Scientist: The target is a Uma2 family endonuclease from Nocardioidaceae. Where does our 64-residue minibinder sit on it?

Target sequence: METMTLSRADVIVREGPYTRAERDALPDDGRRHELLDGVLVMSPAPSIRHQRIVFRLAVTLDAAAPKTHIVLVAPTDVTLGPTTVLEPDVLVGRRTDFTEIDLPTAPLLAVEVLSPSTRLFDLGRKKELLAEAGCPSYWTIDPTRPELTVWQLTDGQYVAAEVVGPDDTWTATAPYPVTITPRDLLDD

Starting binder: LERPLTEEEFEALDEAQKLVWDIYVELKRKGKFTKEARKAFEESMEALIEIIEKNARLQQAAKQ

Predicted complex (target, then binder):
Amino acid sequence: METMTLSRADVIVREGPYTRAERDALPDDGRRHELLDGVLVMSPAPSIRHQRIVFRLAVTLDAAAPKTHIVLVAPTDVTLGPTTVLEPDVLVGRRTDFTEIDLPTAPLLAVEVLSPSTRLFDLGRKKELLAEAGCPSYWTIDPTRPELTVWQLTDGQYVAAEVVGPDDTWTATAPYPVTITPRDLLDD
Amino acid sequence: LERPLTEEEFEALDEAQKLVWDIYVELKRKGKFTKEARKAFEESMEALIEIIEKNARLQQAAKQ
């Protein structure tokens, strides 16, 4: 049982290298297709609980957003280069940075809701790529603890600026002032 | 992990994650990634992530 929670059985990895054009040519298989510097990661559809957390966070962020900012949920392409395309669960970017079809630069905030099948990527290579692209704030939400970790970009590296427990109320300053209590996001 | 990492220790762990990923990709591209190597990669990456996560919690606790 415990070893199965570390399994990658539902995530498919193709090491490539692949380009965005090659990713876009793949048939629709109902999975999220991300490119991690040429490595294609194909993730399964999220659980209902995962989707509810994403929705609740997006609503909270959107309610606080300045008019210059857009809050979106996956699937939304963040195109960081010809071999890197990420689709964060939630993102915030400046309105003027978006094209009609993607965000071709680092978002102001990216958020991933962790699951057993994807956590190695969210806390590994995806986090590194967001740091390299200059994304100033990266949040991971672990619904099993539960907790929200705030990774703040400092000198090219993410450091954990906050670890917010389920009943703690925390006010972000990036991407803009917004107050989060993680239990309000979680589907008890 | 009993105390927060120093800055140097944290940077070393971050670099170790990068190396583990790079080895994984190289072995897979050359067709040399066995089931045993996959398990070692996953266990190594999970262990590094657990240390980094525990460090984050220790740093938070020290603020209080």
């Amino acid at each position: 049982m415990e070893t199965m929670t570390l399994s990658r059985a539902d995530v498919i990895v193709r090491e490539g290298p692949y380009t965005r054009a090659e990713r876009d040519a793949l048939p629709d298989d109902g999975r999220r297709h991300e490119l991690l510097d040429g490595v294609l990661v194909m993730s399964p559809a999220p659980s209902i609980r995962h989707q509810r957390i994403v929705f609740r966070l997006a609503v909270t962020l959107d309610a606080a957003a300045p008019k210059t900012h857009i809050v979106l949920v996956a699937p939304t392409d963040v195109t960081l280069g010809p071999t890197t395309v990420l689709e964060p669960d939630v993102l915030v970017g400046r309105r003027t940075d978006f094209t009609e079809i993607d965000l071709p630069t680092a978002p102001l905030l990216a958020v991933e809701v962790l699951s057993p099948s994807t956590r190695l990527f969210d806390l590994g290579r995806k986090k590194e790529l967001l740091a390299e692209a200059g994304c100033p704030s990266y949040w991971t939400i672990d619904p099993t603890r539960p907790e929200l970790t705030v990774w703040q970009l400092t000198d090219g590296q993410y450091v954990a600026a906050e670890v917010v427990g389920p009943d703690d109320t925390w006010t972000a300053t990036a991407p803009y002032p917004v107050t989060i209590t993680p239990r309000d996001l979680l589907d008890d | 992990l009993e105390r927060p990492l120093t800055e140097e220790e944290f940077e070393a762990l971050d670099e170790a994650q990068k190396l583990v990923w790079d080895i994984y990709v190289e072995l897979k591209r050359k067709g040399k990634f066995t089931k045993e190597a996959r398990k070692a990669f996953e266990e190594s990456m999970e262990a590094l992530i657990e240390i980094i996560e525990k460090n984050a919690r220790l740093q938070q606790a020290a603020k209080q």

Colleague: Its two helices cover a target helix and neighboring strands and loops. The structures are computed, and every statement about binding is a prediction from a modeled interface, not a measurement. Each design is compared with the parent, the best binder so far.

Scientist: What about alanine in place of binder Glu42, with leucine in place of Lys63?

Colleague: Glu42 grazes target Arg8 and Leu120, while Lys63 bonds to the target's Ala161 backbone and pairs with its Glu162. This design is predicted to bind far more weakly. No reliable placement emerges; losing the lysine's bonds may matter, but neither substitution is isolated.

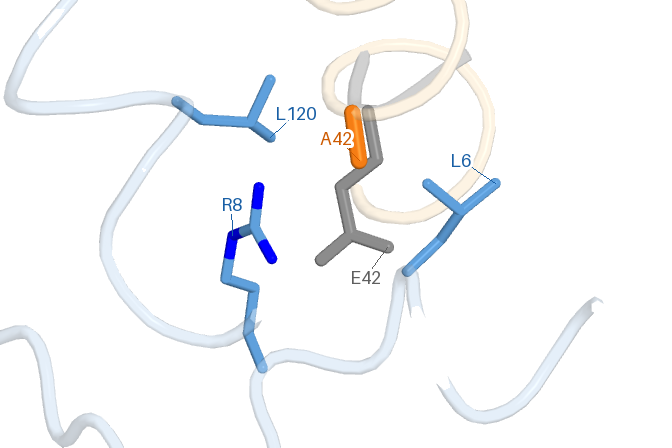
Alanine (orange) in place of Glu42 (gray), overlaid on the parent's pose near target Leu6, Arg8 and Leu120 (blue). Each close-up shows one of several predicted models, with close polar atoms joined by dashes; the discussion ignores those that don't recur across predictions.

Scientist: And serine in place of Arg57?

Colleague: Arg57 lies against target Arg145, despite their like charges, and forms a salt bridge with target Glu147. Predicted binding is far weaker, with no dependable pose. Serine probably lacks the reach and charge to hold that site.

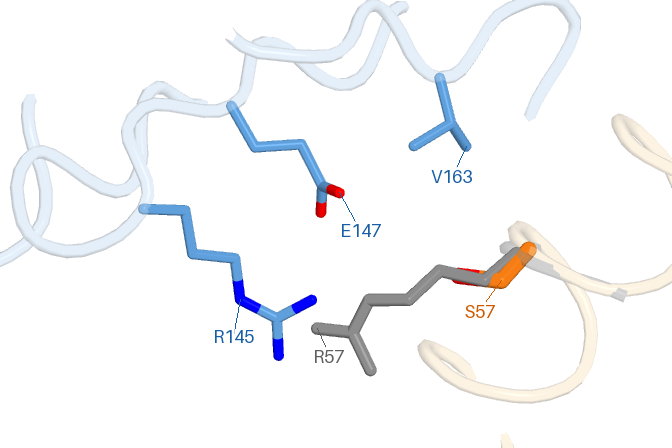
Serine in place of Arg57, with target Arg145, Glu147 and Val163.

Scientist: Suppose glutamine goes in place of Arg57, and alanine in place of Lys18?

Colleague: Arg57 has those same partners, and Lys18 rests on target Glu128. The design is predicted to bind more weakly. It sits differently, and neither new residue keeps a steady contact. The missing salt bridge is again a suspect, though either substitution could contribute.

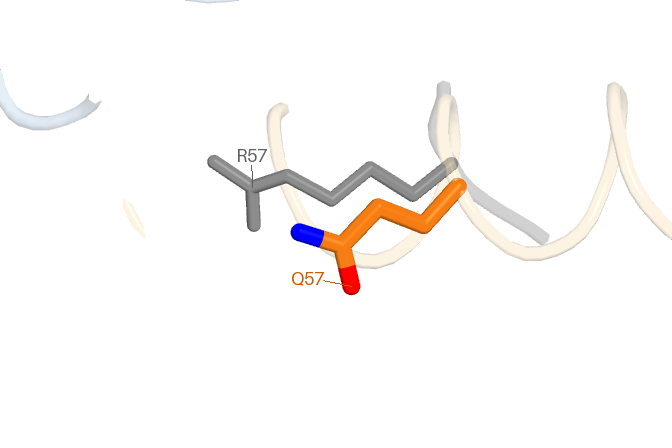
Glutamine in place of Arg57, with the parent overlaid on the new pose.

Scientist: What does aspartate in place of Tyr24 do?

Colleague: Tyr24 only brushes target Val13. The variant is expected to bind more weakly. Aspartate finds no lasting partner, and contacts with target Pro17 and Leu120 are lost elsewhere, so the ring may help position other binder residues.

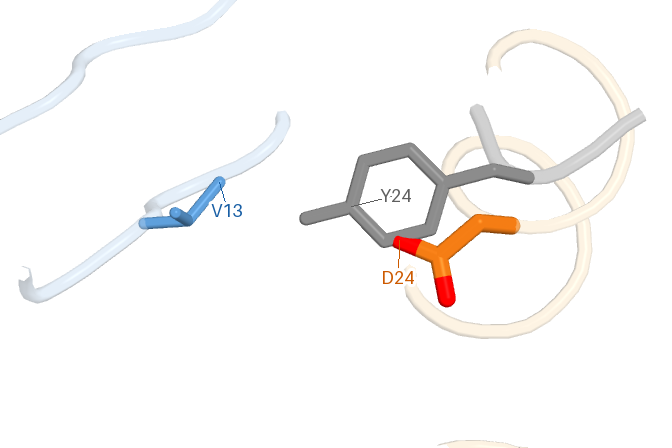
Aspartate in place of Tyr24, near target Val13.

Scientist: Lysine in place of Gln60?

Colleague: Gln60 leans on target Val163 and hydrogen-bonds to its backbone. Binding is predicted to weaken. Lysine gains a salt bridge to target Glu162, but that backbone bond disappears, as does binder Lys63's. The new charge pair apparently cannot repay those losses.

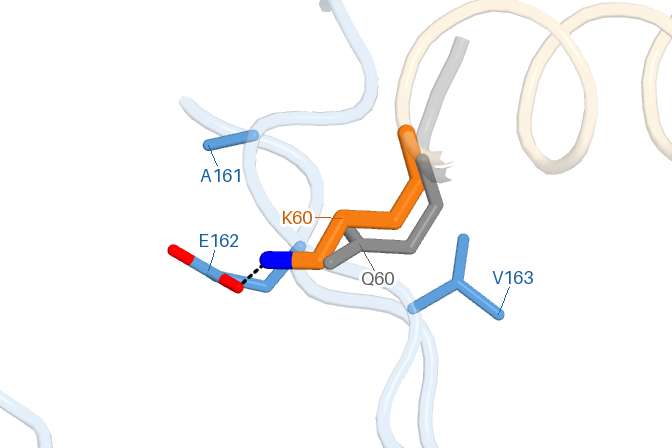
Lysine in place of Gln60, beside target Ala161, Glu162 and Val163.

Scientist: How about arginine in place of Lys28?

Colleague: Lys28 forms a salt bridge with target Glu15. This design is predicted to bind more tightly and becomes the parent. Arginine keeps the bridge, rests against target Val13 and bonds to its backbone, probably because its broad guanidinium group can serve several partners.

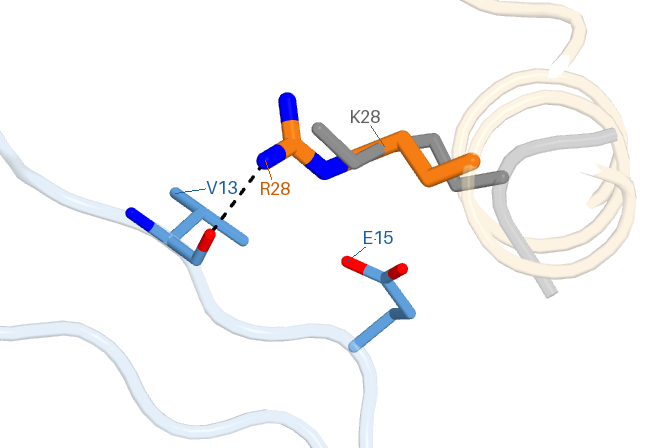
Arginine in place of Lys28, with target Val13 and Glu15.

Scientist: And methionine in place of Phe10?

Colleague: Phe10 lies against target Gln157. Predicted binding is about the same, so the parent stays. Methionine makes no steady contact, suggesting the ring contributes little.

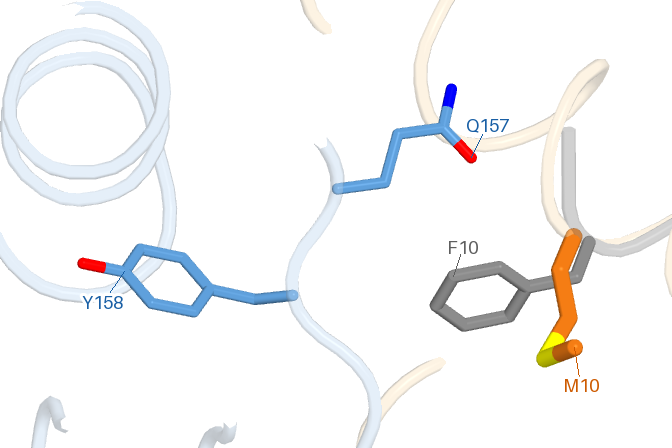
Methionine in place of Phe10, near target Gln157 and Tyr158.

Scientist: What if methionine in place of Phe10 comes with arginine in place of Gln59?

Colleague: Phe10 meets target Gln157, and Gln59 skims target Ala160. The combination is predicted to bind more tightly, and both substitutions carry forward. Arg59 hydrogen-bonds to the target's Ala160 backbone. Since methionine alone changes little, arginine likely supplies the gain.

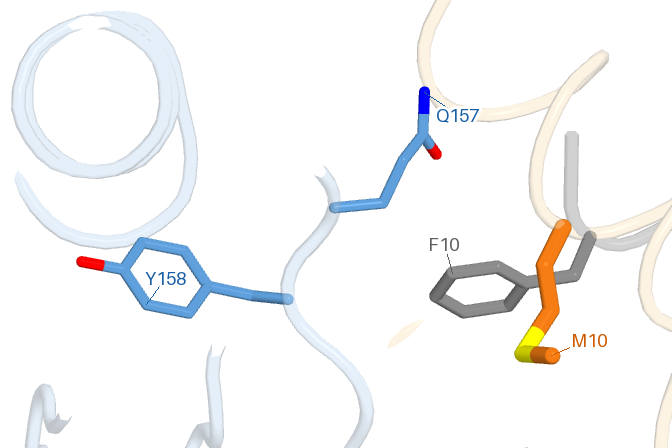
Methionine in place of Phe10 in the paired design, near target Gln157 and Tyr158.

Scientist: Leucine in place of Arg28, plus isoleucine in place of Met45?

Colleague: Arg28 holds target Val13 and Glu15, while Met45 lightly touches target Leu120 and Gly124. The prediction is weaker binding. Ile45 settles against target Leu120, but Leu28 only grazes the arginine's partners. Losing those polar bonds is a plausible cause, although the substitutions are not separated.

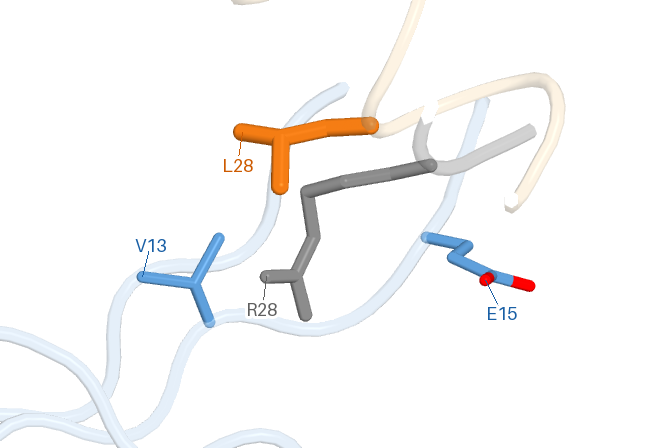
Leucine in place of Arg28, with target Val13 and Glu15.

Scientist: How does glutamate in place of Gln60 fare?

Colleague: Gln60 still bonds to the target's Val163 backbone. With glutamate, the binder is predicted to bind more weakly. That bond survives, but a negative charge now sits near target Glu162, so repulsion is the likely cost.

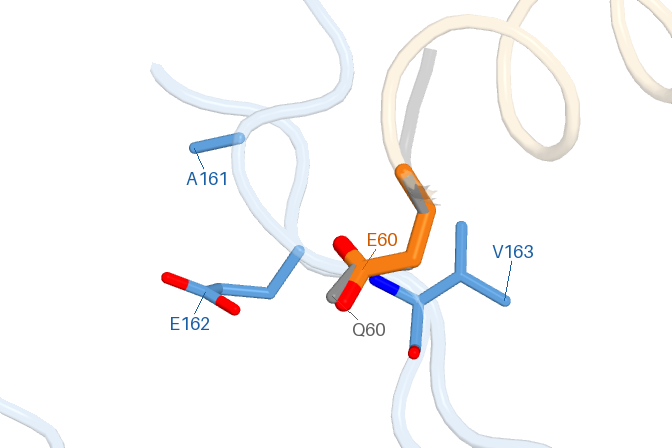
Glutamate in place of Gln60, beside target Ala161, Glu162 and Val163.

Scientist: And histidine in place of Lys18?

Colleague: In this parent, Lys18 forms a salt bridge with target Glu128. Predicted binding is essentially unchanged, and lysine stays. Histidine hydrogen-bonds to the same glutamate, apparently a fair exchange.

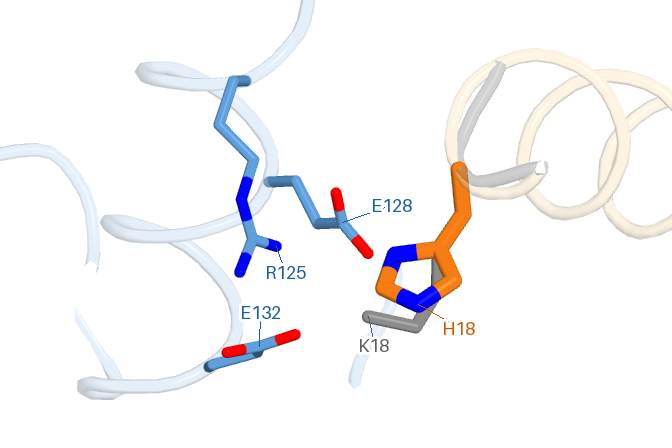
Histidine in place of Lys18, with target Arg125, Glu128 and Glu132.

Scientist: What about phenylalanine in place of Ala56?

Colleague: Ala56 sits just within reach of target Thr149, Trp151, Ala160 and Val163. This design is predicted to bind far more weakly. It has no trustworthy pose; the ring probably cannot fit where the helix passes so near the target's strands.

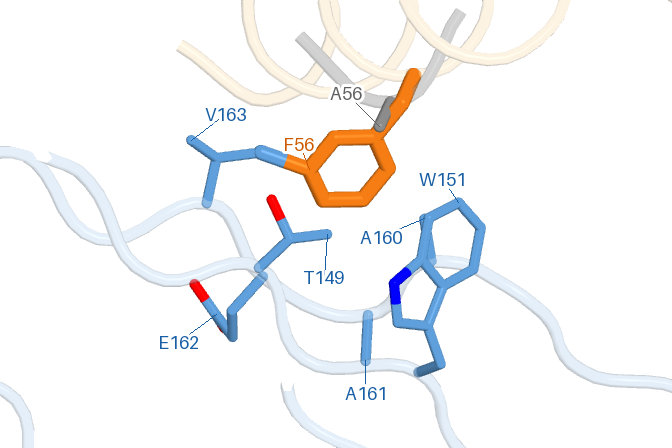
Phenylalanine in place of Ala56, among target Thr149, Trp151, Ala160 and Val163.

Scientist: Alanine in place of Ile52?

Colleague: Ile52 presses against target Trp151. The alanine design is predicted to bind more tightly and becomes the parent. Ala52 scarcely reaches that ring, and binder Gln17 loses its bond to the target's Leu123 backbone. The contacts do not explain the gain, though relief of crowding is possible.

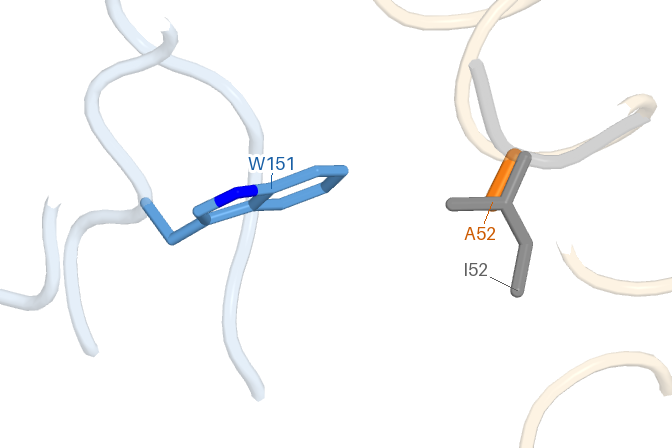
Alanine in place of Ile52, beside target Trp151.

Scientist: What happens with glutamine in place of Trp21?

Colleague: Trp21 nestles among target Leu36, Val39, Phe121 and Arg125. Predicted binding weakens sharply. Glutamine retains only Arg125 of those partners, and the binder shifts. A smaller, polar side chain presumably cannot fill this largely hydrophobic patch.

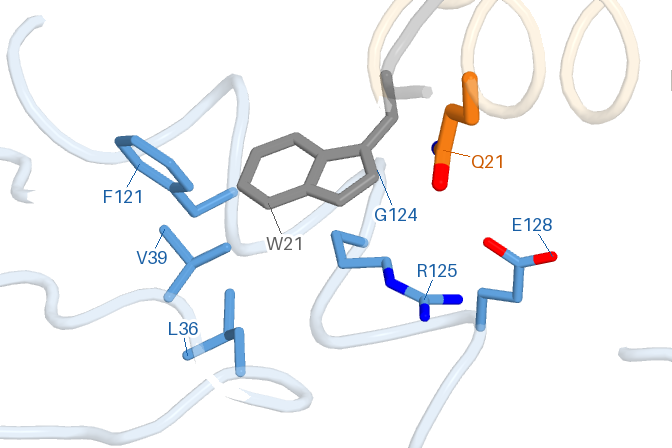
Glutamine in place of Trp21, among target Leu36, Val39, Phe121 and Arg125.

Scientist: And phenylalanine in place of both Arg29 and Arg59?

Colleague: Arg29 bonds to the target's Glu15 backbone and touches its Pro17; Arg59 now only skims target Val159 and Ala160. The design is predicted to bind more weakly. Phe29 lies against target Gly16, Pro17, Gly38 and Val39, while Phe59 has no stable partner. The added packing may not replace the backbone bond, but either substitution could be responsible.

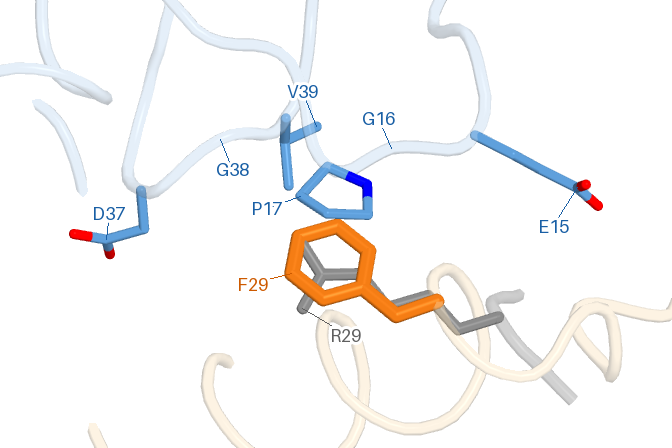
Phenylalanine in place of Arg29, near target Glu15, Gly16, Pro17, Gly38 and Val39.

Scientist: Glutamine in place of Glu46, with tyrosine in place of Arg57?

Colleague: Glu46 pairs with target Arg119 and touches target Leu120, while Arg57 pairs with target Glu147. Much weaker binding is predicted. The binder relocates, with Gln46 bonding to the target's Val13 backbone and Tyr57 lacking steady contact. Removing both salt bridges probably unsettles the original placement.

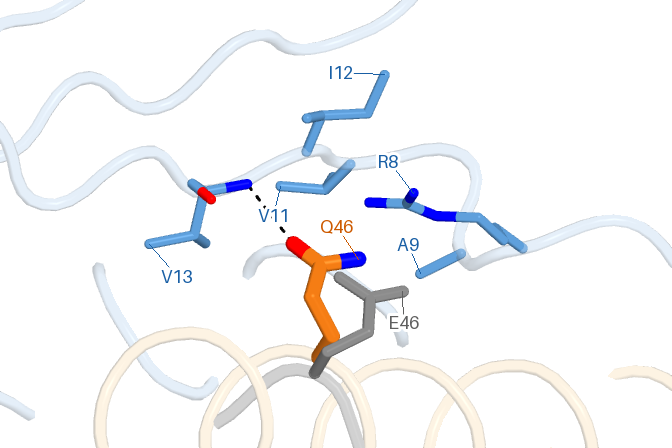
Glutamine in place of Glu46, with the parent overlaid on the new pose near target Arg8, Val11 and Val13.

Scientist: How about glutamine in place of Ile49?

Colleague: Ile49 rests on target Leu120 and Leu123. This variant is predicted to bind far more weakly. In its altered pose, glutamine meets target Val11 and Phe121 and bonds to the target's Ser117 backbone. The leucines likely need a nonpolar partner.

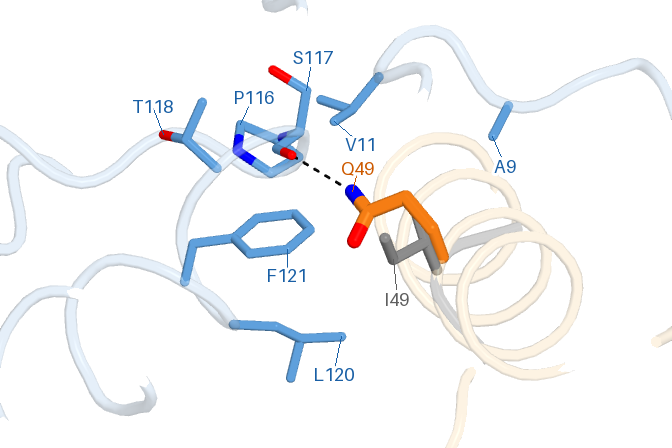
Glutamine in place of Ile49, with the parent overlaid on the new pose near target Val11, Ser117 and Phe121.

Scientist: And phenylalanine in place of Val25?

Colleague: Val25 sits against target Val39. Binding is expected to be far weaker. Phenylalanine reaches target Val39 and Arg125, but binder Trp21 loses target Leu36 and Val39, and binder Arg29 loses its backbone bond. The ring seems to crowd its neighbors out of position.

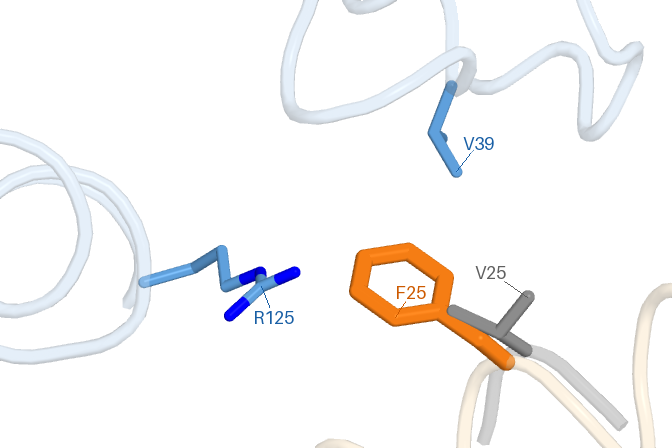
Phenylalanine in place of Val25, with target Val39 and Arg125.

Scientist: Which design ranks best overall?

Colleague: The one with methionine in place of Phe10, arginine in place of both Lys28 and Gln59, and alanine in place of Ile52. It is predicted to bind far more tightly than the start, with a confidently modeled interface.

Its sequence is: LERPLTEEEMEALDEAQKLVWDIYVELRRKGKFTKEARKAFEESMEALIEIAEKNARLRQAAKQ

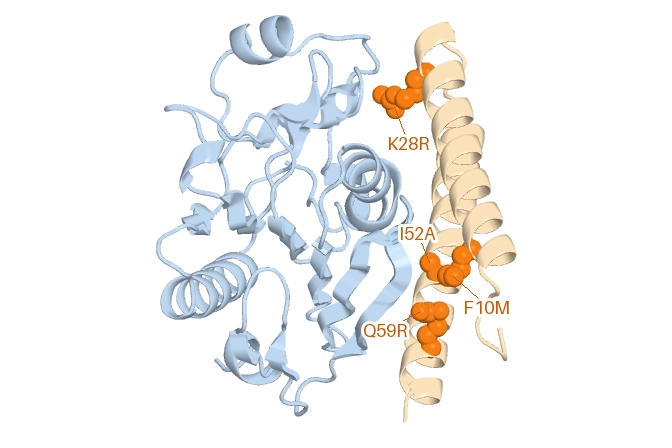
The final complex, with the target pale blue, the binder pale orange and the substituted side chains as orange spheres.

Scientist: So what does this target want from a binder?

Colleague: The predictions favor a closely fitted hydrophobic center: binder Trp21 and a compact Val25 around target Val39, and Ile49 on target Leu120 and Leu123. Small side chains suit binder positions 52 and 56, facing target Trp151.

Around that center, they favor complementary charges, with binder Glu46 and Glu53 at target Arg119, binder Arg57 at target Glu147, and binder Lys63 at target Glu162. Of these, only Arg57 is varied alone. Binder Arg28, Arg29 and a neutral Gln60 supply hydrogen bonds to the target's backbone, and Arg59 appears helpful, although its bond does not persist.

Binder positions 10 and 18 tolerate methionine and histidine, respectively. The predictions disfavor bulky rings at 25 or 56, polar replacements at 21 or 49, aspartate at 24, either charge at 60, and giving up the arginine at 57.